# A nanobody against an invasion associated locus B family protein

The starting design is a nanobody that sits side-on against strands and adjoining loops of its target, an invasion associated locus B family protein from Rhizobiaceae, using mostly CDR2 and the nearby framework.

Target sequence: MKIVISSFAIALLTASASSAQPSLVKQFDDWNVLSYPSNGKDVCYVLTMPTRSEPANVDHGSNYFIVAPATRGQAKYDPQARFGYQLKSGSRVRLDVGDKTFWLFTKGDSAWMQNAAREPELVGALRAGAEMLLKATSQRGTNTTYSFSLAGVTAALKKLDDCR

Starting nanobody: QVQLQESGGGLVQAGGSLRLSCAVSGIIFSSANMYWYRQAPGKQRELVAIIYRSGYTLYADSAKGRFTISRDNTKNTVYLQMDNLKPEDTAVYYCNARRLRSTYWGQGTQVTVSS

Predicted starting complex, target first:
């Protein structure tokens, strides 16, 4: 009769979610500069949350706009919108800043500039403006509108450029 | 009138815990973003944590992993749970509320962490 005691090799992987969280570096009015570790270095981005969300009587989740450093191409920045819900497949997100309109393509709960060549024009409009409107369509077909303050964006972008 | 009243400060030994509360009146709390700041003697006031009206949270590096911001919209109250406290956490802690273009401050609550 052989007694075989199987080795207990239970490797419990503990996710260290708190160490992967971004850190607040600095706040400029309505814009935050955040950093997170990536590939042995700190990567910064700027983030703002809406001042108003429409329709008023629904749960929007967390929606925000970010500007990150661009990782490829000729653009300096990578503006993005993030949504607390899935976007309608094939839809576009409209971004209005002053009298200018920019279009973002969608994937899942996120949106990026459809025409990256317009990045300098968008960032210029952000620096010059007071408010921007973001309009999206949810997967269920709900049309949403988010207002964002641009107070502090110029100082936040300057800090982003200096972030190491 | 808008009022923010902090409580829960006090003296605690290093390694201990405190829970700060900030009760808010005079504004629609569920539509406000809530902030904890602190100011140590001789230092500039610094942002510790944010909780947006959506529930989204952000933390300063000094707070990550030790502090937890939360809100209860039924009690119009924001909390800061502070664990594993260190002497360098000694400061006056301020509650701050922002709604649209308006900013409101509490009076502050003293937290003292002894070695």
């Amino acid at each position: 009769m052989k007694i075989v005691i199987s080795s207990f090799a239970i490797a419990l992987l503990t996710a260290s979610a708190s160490s992967a969280q971004p850190s607040l570096v600095k706040q400029f009015d309505d814009w935050n500069v955040l950093s997170y570790p990536s590939n042995g270095k700190d990567v910064c981005y700027v983030l703002t949350m809406p001042t108003r969300s429409e329709p008023a009587n629904v749960d929007h989740g967390s929606n925000y706009f970010i500007v990150a450093p661009a990782t490829r191409g000729q653009a300096k920045y990578d503006p993005q919108a993030r949504f607390g819900y899935q976007l309608k497949s094939g839809s576009r997100v409209r971004l209005d800043v002053g009298d200018k309109t920019f279009w973002l393509f969608t994937k899942g709960d996120s949106a990026w500039m459809q025409n990256a060549a317009r990045e300098p024009e968008l960032v210029g409009a952000l620096r010059a403006g007071a408010e921007m409107l973001l309009k999206a369509t949810s997967q269920r077909g709900t049309n949403t509108t988010y207002s964002f303050s641009l107070a502090g964006v110029t100082a936040a972008l300057k800090k982003l450029d200096d972030c190491r | 009138q808008v009022q923010l009243q902090e409580s829960g400060g006090g003296l605690v030994q290093a390694g201990g815990s405190l829970r700060l509360s900030c009760a808010v009146s005079g504004i629609i709390f569920s539509s406000a973003n809530m902030y904890w700041y602190r100011q140590a003697p001789g230092k500039q006031r610094e942002l510790v944590a944010i909780i947006y009206r959506s529930g989204y949270t952000l933390y300063a590096d000094s707070a990550k992993g030790r502090f937890t911001i939360s809100r209860d919209n039924t009690k119009n109250t924001v909390y800061l749970q502070m664990d594993n406290l260190k002497p360098e956490d000694t400061a006056v802690y301020y509650c701050n509320a922002r709604r649209l273009r308006s900013t409101y401050w509490g009076q502050g609550t003293q937290v003292t962490v002894s070695s």

Numbering runs sequentially along each chain and follows no antibody scheme. The structures and binding effects are all model predictions, so experiments could tell a different story.

In CDR2, Tyr56 lies against the target's Leu47, Met49, Ser62 and Tyr64, while Tyr52 and Ser54 hydrogen bond to target Asn32 and Ser62, respectively. Target Leu24 meets the nanobody's Leu47 and Ile50 and pairs with the backbone of its Tyr59. From CDR3, Arg98 reaches target Gln27 and Asp29. Each mutant is compared with the baseline, the best design up to that point.

## CDR1 and CDR3 at the rim

The first swap, Ser31→Asn in CDR1, leaves predicted binding about the same. Neither side chain makes a lasting contact with the target, so the longer amide apparently finds nothing to use. Ser31 stays.

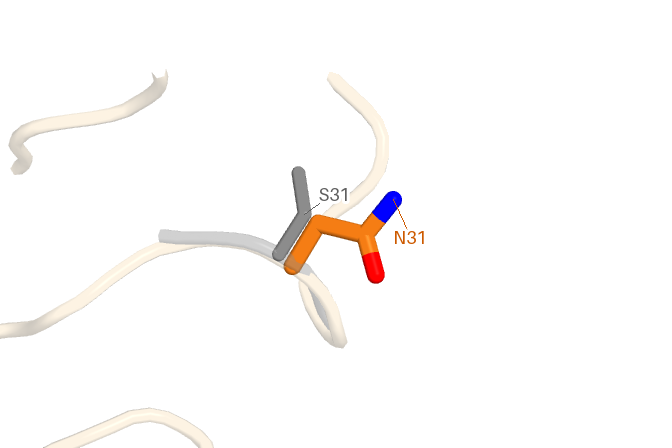
Ser31→Asn, with the old side chain gray and the new one orange; target residues, blue in these close-ups, are too distant to appear here. Throughout, dashed lines are the polar contacts of just the one model drawn; a bond that most other predictions lack is treated as absent in the text.

In CDR3, Leu100→Asp makes no appreciable difference to predicted binding. Trading a hydrophobic side chain for a carboxylate is a big chemical change, but neither engages the target steadily. The starting design remains the baseline.

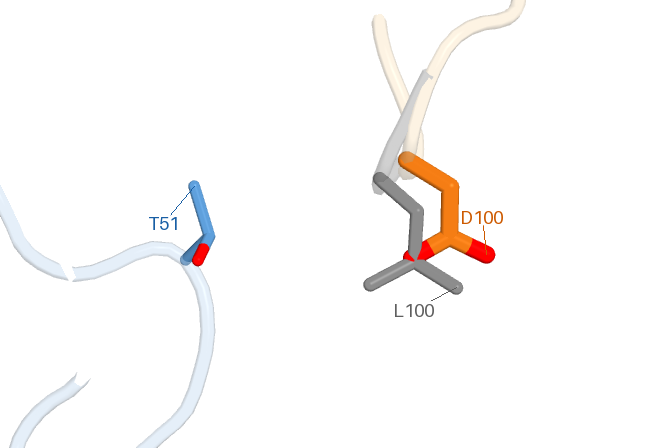
Leu100→Asp, shown with target Thr51.

## The CDR2 face

Tyr56→Ile is predicted to impair binding severely. The tyrosine ring spans target Leu47, Met49, Ser62 and Tyr64, whereas the mutant cannot be placed reliably on the target. A short, branched side chain probably covers this broad patch less well than a flat ring, even though it is hydrophobic. Tyr56 is retained.

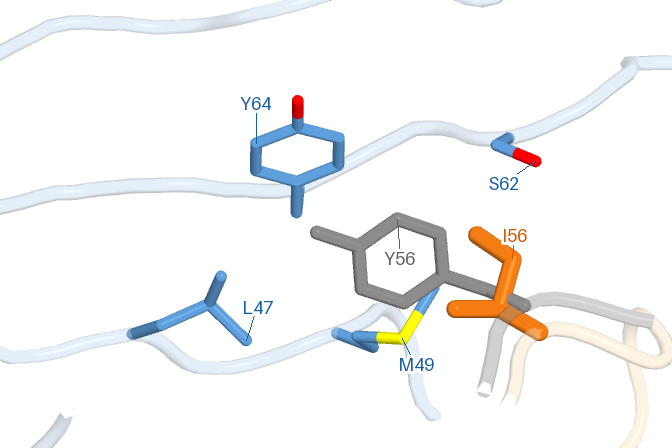
Tyr56→Ile beside target Leu47, Met49, Ser62 and Tyr64.

With Leu58→Tyr and Tyr59→Lys together, predicted binding is far weaker. In the baseline, Leu58 rests on target Leu34 and Tyr59 makes a main-chain hydrogen bond to target Leu24; the mutant has no dependable binding geometry. Lysine could in principle make the same backbone bond, so crowding at 58 or loss of the ring's support at 59 seems more likely. The pair cannot be disentangled, and both are dropped.

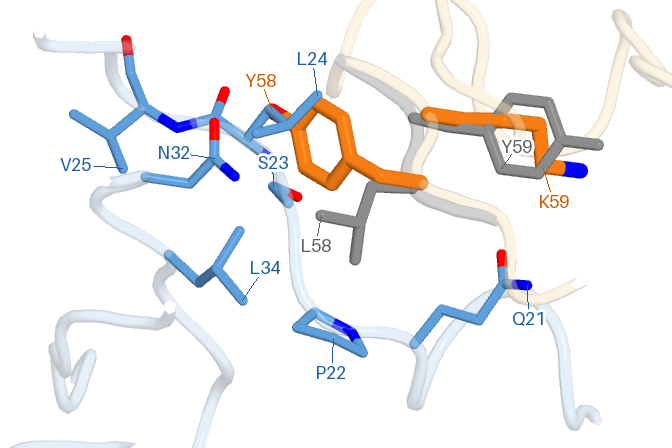
Leu58→Tyr and Tyr59→Lys, laid onto the earlier design's pose, with target residues including Ser23, Leu24, Asn32 and Leu34.

## Around target Gln27, Asp29 and Asp30

Asn33→Thr in CDR1 is predicted to improve binding. Neither residue holds a contact with the target, but the surroundings shift. The nanobody's Tyr35 gains a hydrogen bond to target Gln27, Ile50 meets target Asn32, and Arg98 settles against target Asp29, while Tyr56 loses touch with target Tyr64. Threonine favors strand conformations, so it may help by positioning its neighbors. Thr33 joins the baseline.

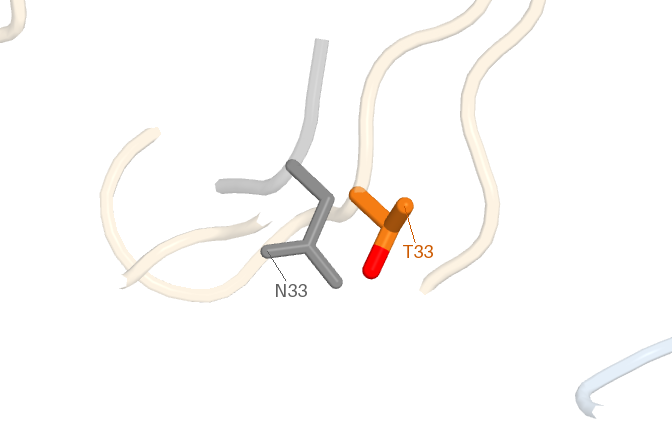
Asn33→Thr, with no target residue near enough to be drawn.

Predicted binding is stronger with Arg98→Lys. In the current baseline, arginine lies against target Asp29, hydrogen bonds to its backbone and forms salt bridges with both Asp29 and Asp30. Lysine keeps only the Asp30 bridge. Elsewhere, the nanobody's Tyr56, Leu58 and Asp61 gain packing against target Tyr64, Asn32 and Ser23, respectively. Its Tyr37 loses a hydrogen bond to target Gln27, and its Ile50 and Lys64 stop packing against Asn32 and Ser23. Perhaps the more compact cation lets the rest of the face seat better. Lys98 is carried forward.

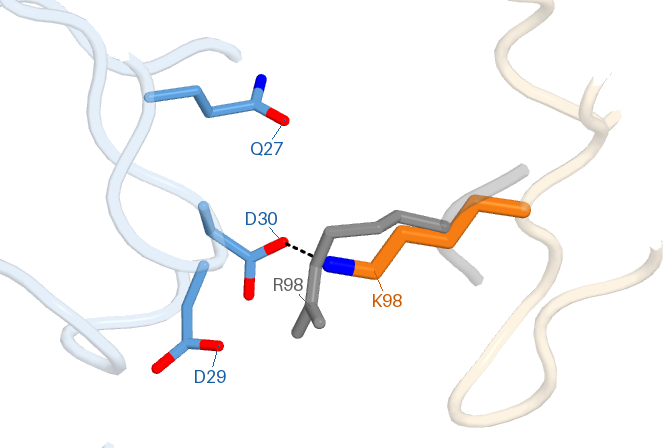
Arg98→Lys with target Gln27, Asp29 and Asp30.

Leu100→Asp now returns on a background containing Thr33 and Lys98, and it is predicted to improve binding. Position 100 still has no stable partner on the target, so contacts do not explain the gain. The same swap was neutral in the starting design, which suggests that its effect depends on the surrounding sequence. Asp100 enters the baseline.

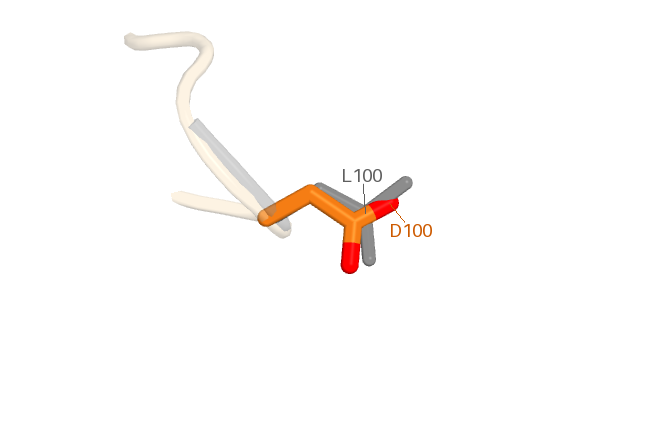
Leu100→Asp, with no target residue within drawing range.

## From target Leu24 across to Ser62

Combining Tyr35→Ile with Ile50→Tyr makes predicted binding much weaker. Baseline Tyr35 only grazes target Gln27, and Ile50 sits against target Leu24. No trustworthy placement emerges for the mutant. A tyrosine may be too bulky beside Leu24, although removing the ring at 35 could matter too. Neither swap is kept.

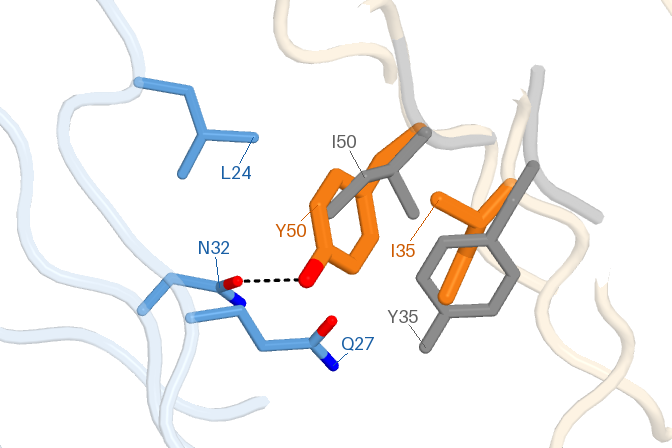
Ile50→Tyr and Tyr35→Ile near target Leu24, Gln27 and Asn32.

The pair Ile50→Val and Arg53→Ser is predicted to impair binding greatly. Valine, a carbon shorter than isoleucine, scarcely reaches target Leu24, and serine gives up the arginine's faint contact with target Thr51. The nanobody's Tyr35 and Tyr37 gain hydrogen bonds to target Gln27, but Tyr56 leaves target Leu47 and Leu58 leaves target Asn32. Looser packing is a plausible cause, though neither swap can be blamed alone. The baseline stands.

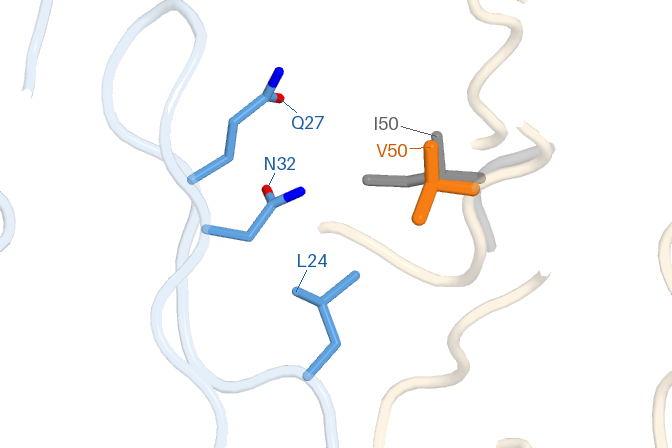
Ile50→Val facing target Leu24, Gln27 and Asn32.

For Ser54→Gly, predicted binding is weaker. Serine hydrogen bonds to target Ser62, which glycine merely brushes. Losing that bond probably accounts for the cost, perhaps along with added flexibility in the CDR2 turn. Ser54 stays.

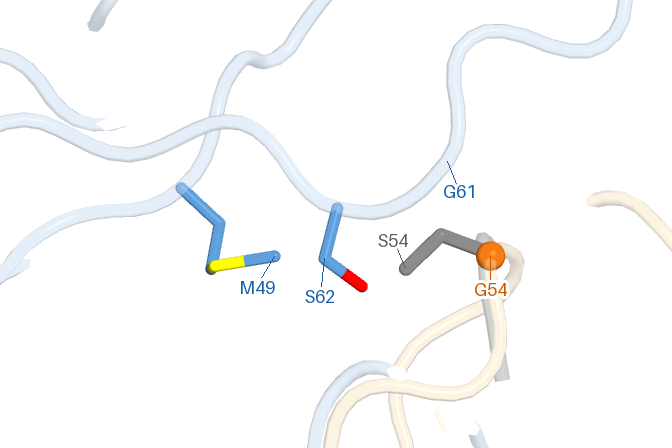
Ser54→Gly with target Met49, Gly61 and Ser62.

Ile50→Leu is predicted to impair binding sharply. Leucine still lies against target Leu24, but the nanobody's Tyr56 loses target Leu47 and Tyr64, and Leu58 loses target Asn32. New hydrogen bonds from Tyr35 and Tyr37 to target Gln27, and packing of Tyr52 against target Leu47, evidently do not compensate. The two side chains are isomers, so the position of the branch seems to matter for how CDR2 seats. Ile50 is retained.

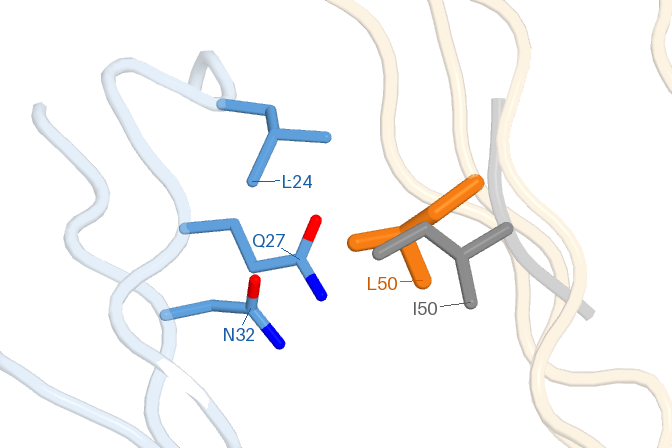
Ile50→Leu alongside target Leu24, Gln27 and Asn32.

## The Met49 patch and the CDR3 edge

The mutant carrying Ile28→Thr and Tyr56→Phe shows stronger predicted binding. Position 28 makes no persistent target contact in either form. Phenylalanine keeps the tyrosine's contacts with target Leu47, Met49, Ser62 and Tyr64, and the nanobody's Tyr35 gains a hydrogen bond to target Gln27. The hydroxyl at 56 thus appears dispensable, and a plain ring may suit this largely nonpolar patch, though the gain cannot be assigned to either swap. Both go into the baseline.

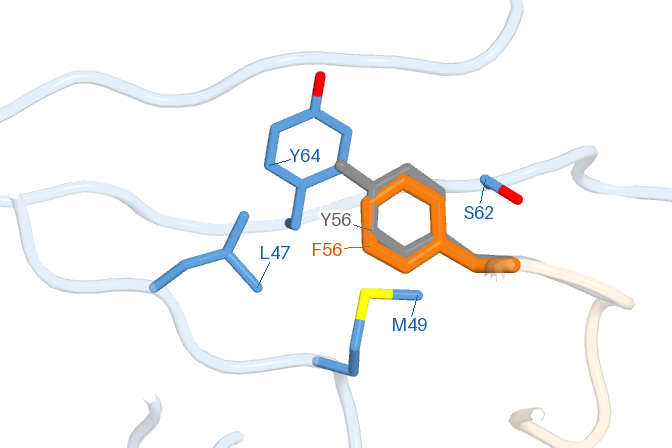
Tyr56→Phe against target Leu47, Met49, Ser62 and Tyr64.

When Tyr35→Gln is paired with Phe56→Ile, predicted binding is far weaker. Glutamine preserves the hydrogen bond to target Gln27 but not the ring's packing against it. Isoleucine reaches target Met49, Ser62 and Tyr64 but misses Leu47. Nanobody Ser54 also loses its bond to target Ser62, and Leu58 comes off target Leu24, although the framework gains contacts with Gln27. The result agrees with the earlier isoleucine at 56, but Gln35 may contribute. Both swaps are discarded.

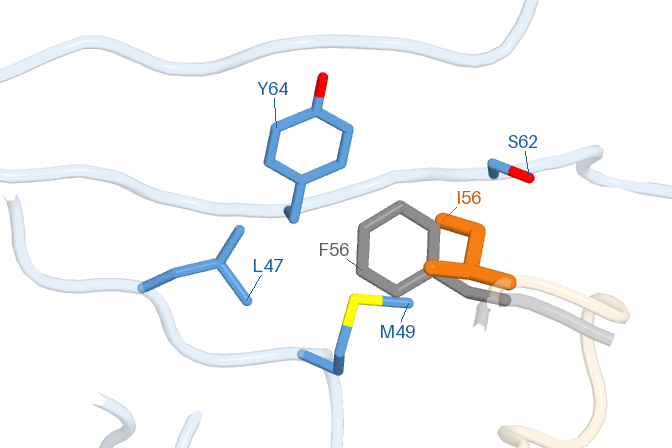
Phe56→Ile amid target Leu47, Met49, Ser62 and Tyr64.

The reversion Lys98→Arg is predicted to impair binding heavily. Both residues form a salt bridge with target Asp30, so the differences lie in the framework: Tyr37 and the nanobody's Leu47 pick up target Gln27, and Lys64 replaces Asp61 in packing against target Ser23. These small shifts do not readily explain so large a loss, but lysine is now favored in both directions of the swap, and it stays.

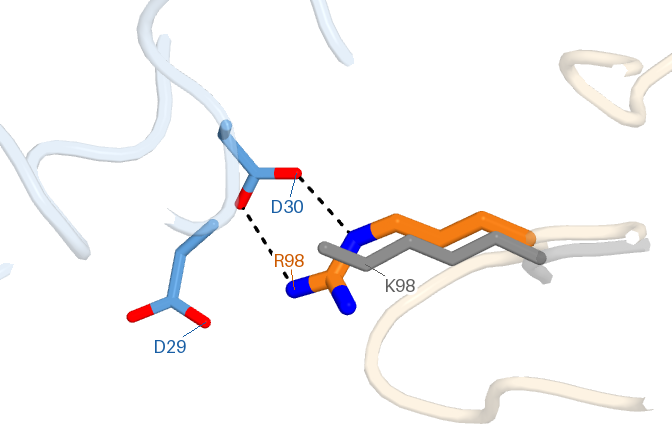
Lys98→Arg next to target Asp29 and Asp30.

Predicted binding falls steeply with Tyr52→Leu plus Phe56→Asn. Baseline Tyr52 hydrogen bonds to target Asn32 and shares target Met49 with Phe56. The mutant's position is too uncertain to read contacts from. Leucine has no hydroxyl to offer and asparagine is small and polar, so removing both rings probably leaves the Met49 patch poorly covered. The baseline is unchanged.

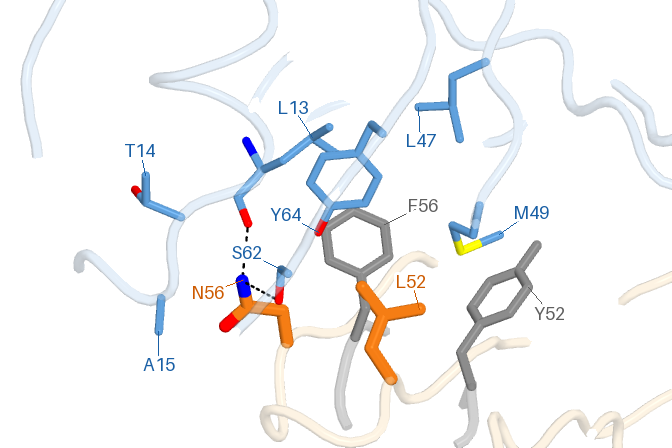
Phe56→Asn and Tyr52→Leu, with target residues including Leu47, Met49, Ser62 and Tyr64.

Arg99→Tyr together with Ser102→Ala leaves predicted binding essentially level. These CDR3 positions have no consistent contact with the target before or after, which fits their tolerance of quite different chemistry. The swaps are not adopted.

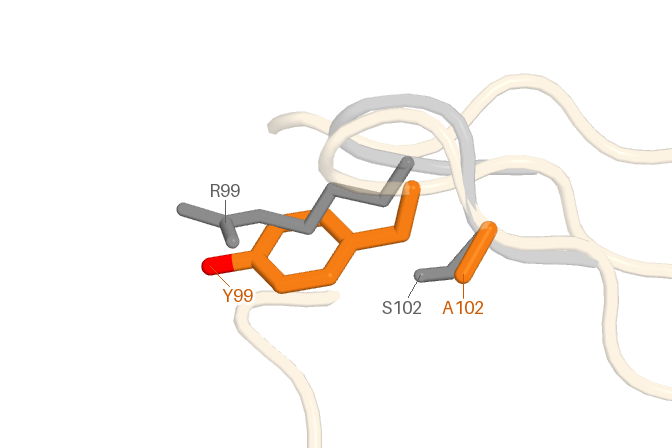
Arg99→Tyr and Ser102→Ala, with no target residue close enough to show.

## The CDR2 turn

Ser54→Leu is predicted to impair binding markedly. The hydrogen bond to target Ser62 disappears, and leucine makes only a glancing contact with target Ser53. Taken with the glycine mutant, this suggests that the turn needs a small hydrogen-bonding side chain, and that nonpolar bulk costs more than having no side chain. Ser54 is kept.

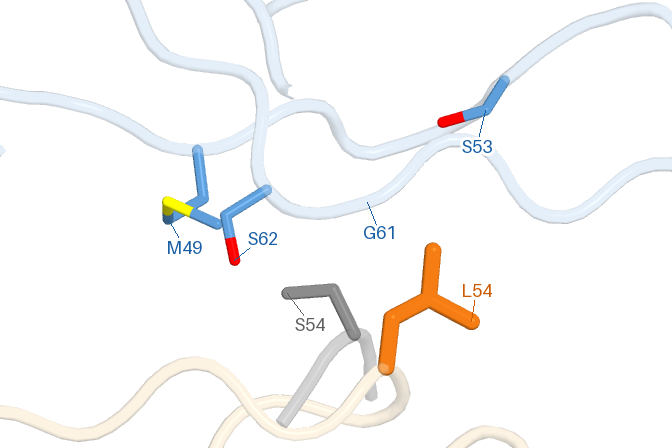
Ser54→Leu with target Met49, Ser53, Gly61 and Ser62.

With Arg53→Tyr, predicted binding is much weaker. Arginine only skims target Thr51, whereas tyrosine hydrogen bonds to the backbone of target Pro50. However, neighboring Ser54 loses its bond to target Ser62, and the nanobody's Asp61 no longer packs against target Ser23. The ring may win its own contact by displacing the turn. Arg53 stays.

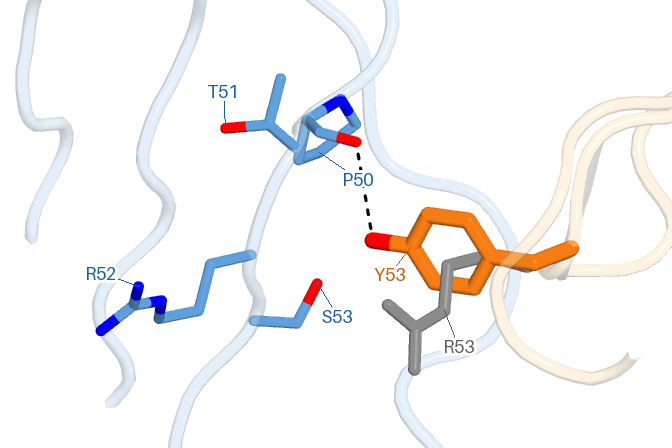
Arg53→Tyr beside target Pro50, Thr51, Arg52 and Ser53.

## The whole interface

The best design carries Ile28→Thr, Asn33→Thr, Tyr56→Phe, Arg98→Lys and Leu100→Asp. Its predicted binding is far stronger than that of the starting design, and its interface is modelled with confidence.

Final nanobody: QVQLQESGGGLVQAGGSLRLSCAVSGITFSSATMYWYRQAPGKQRELVAIIYRSGFTLYADSAKGRFTISRDNTKNTVYLQMDNLKPEDTAVYYCNAKRDRSTYWGQGTQVTVSS

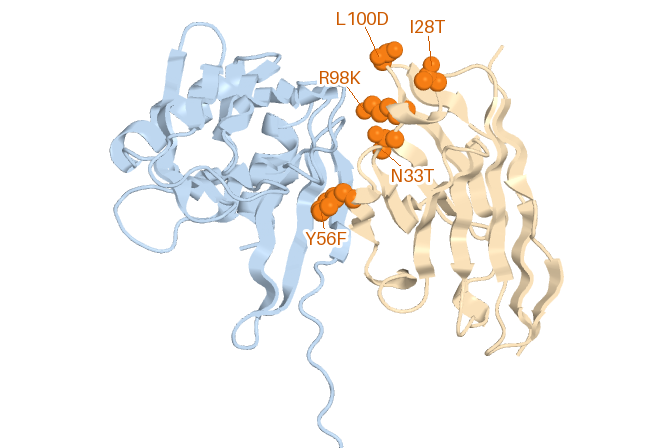
The final complex, with the target pale blue, the nanobody pale orange and the side chains that differ from the start as orange spheres.

The predictions favor a binder built around a closely fitted CDR2. Position 56 wants an aromatic ring, phenylalanine in the best design, across target Leu47, Met49, Ser62 and Tyr64. Beside it, Tyr52 links target Asn32 and Met49, and a small, polar Ser54 bonds to target Ser62. Isoleucine is the preferred shape at 50, where it joins the nanobody's Leu47 and Leu58 around target Leu24, with the Tyr59 backbone bonded to that same residue.

Polar contacts border this core: Tyr35 meets target Gln27, Asp61 and Lys64 hold the target's Gln21 to Ser23 stretch, and lysine is favored over arginine at 98, opposite target Asp30. Thr33 and, in this background, Asp100 improve predicted binding without steady contacts of their own.

The predictions argue against non-aromatic residues at 56, glycine or nonpolar bulk at 54, tyrosine at 53, the Tyr58 and Lys59 pair, and even conservative replacements at 50. A new hydrogen bond appears to be a poor trade whenever it comes with a disturbed fit across CDR2.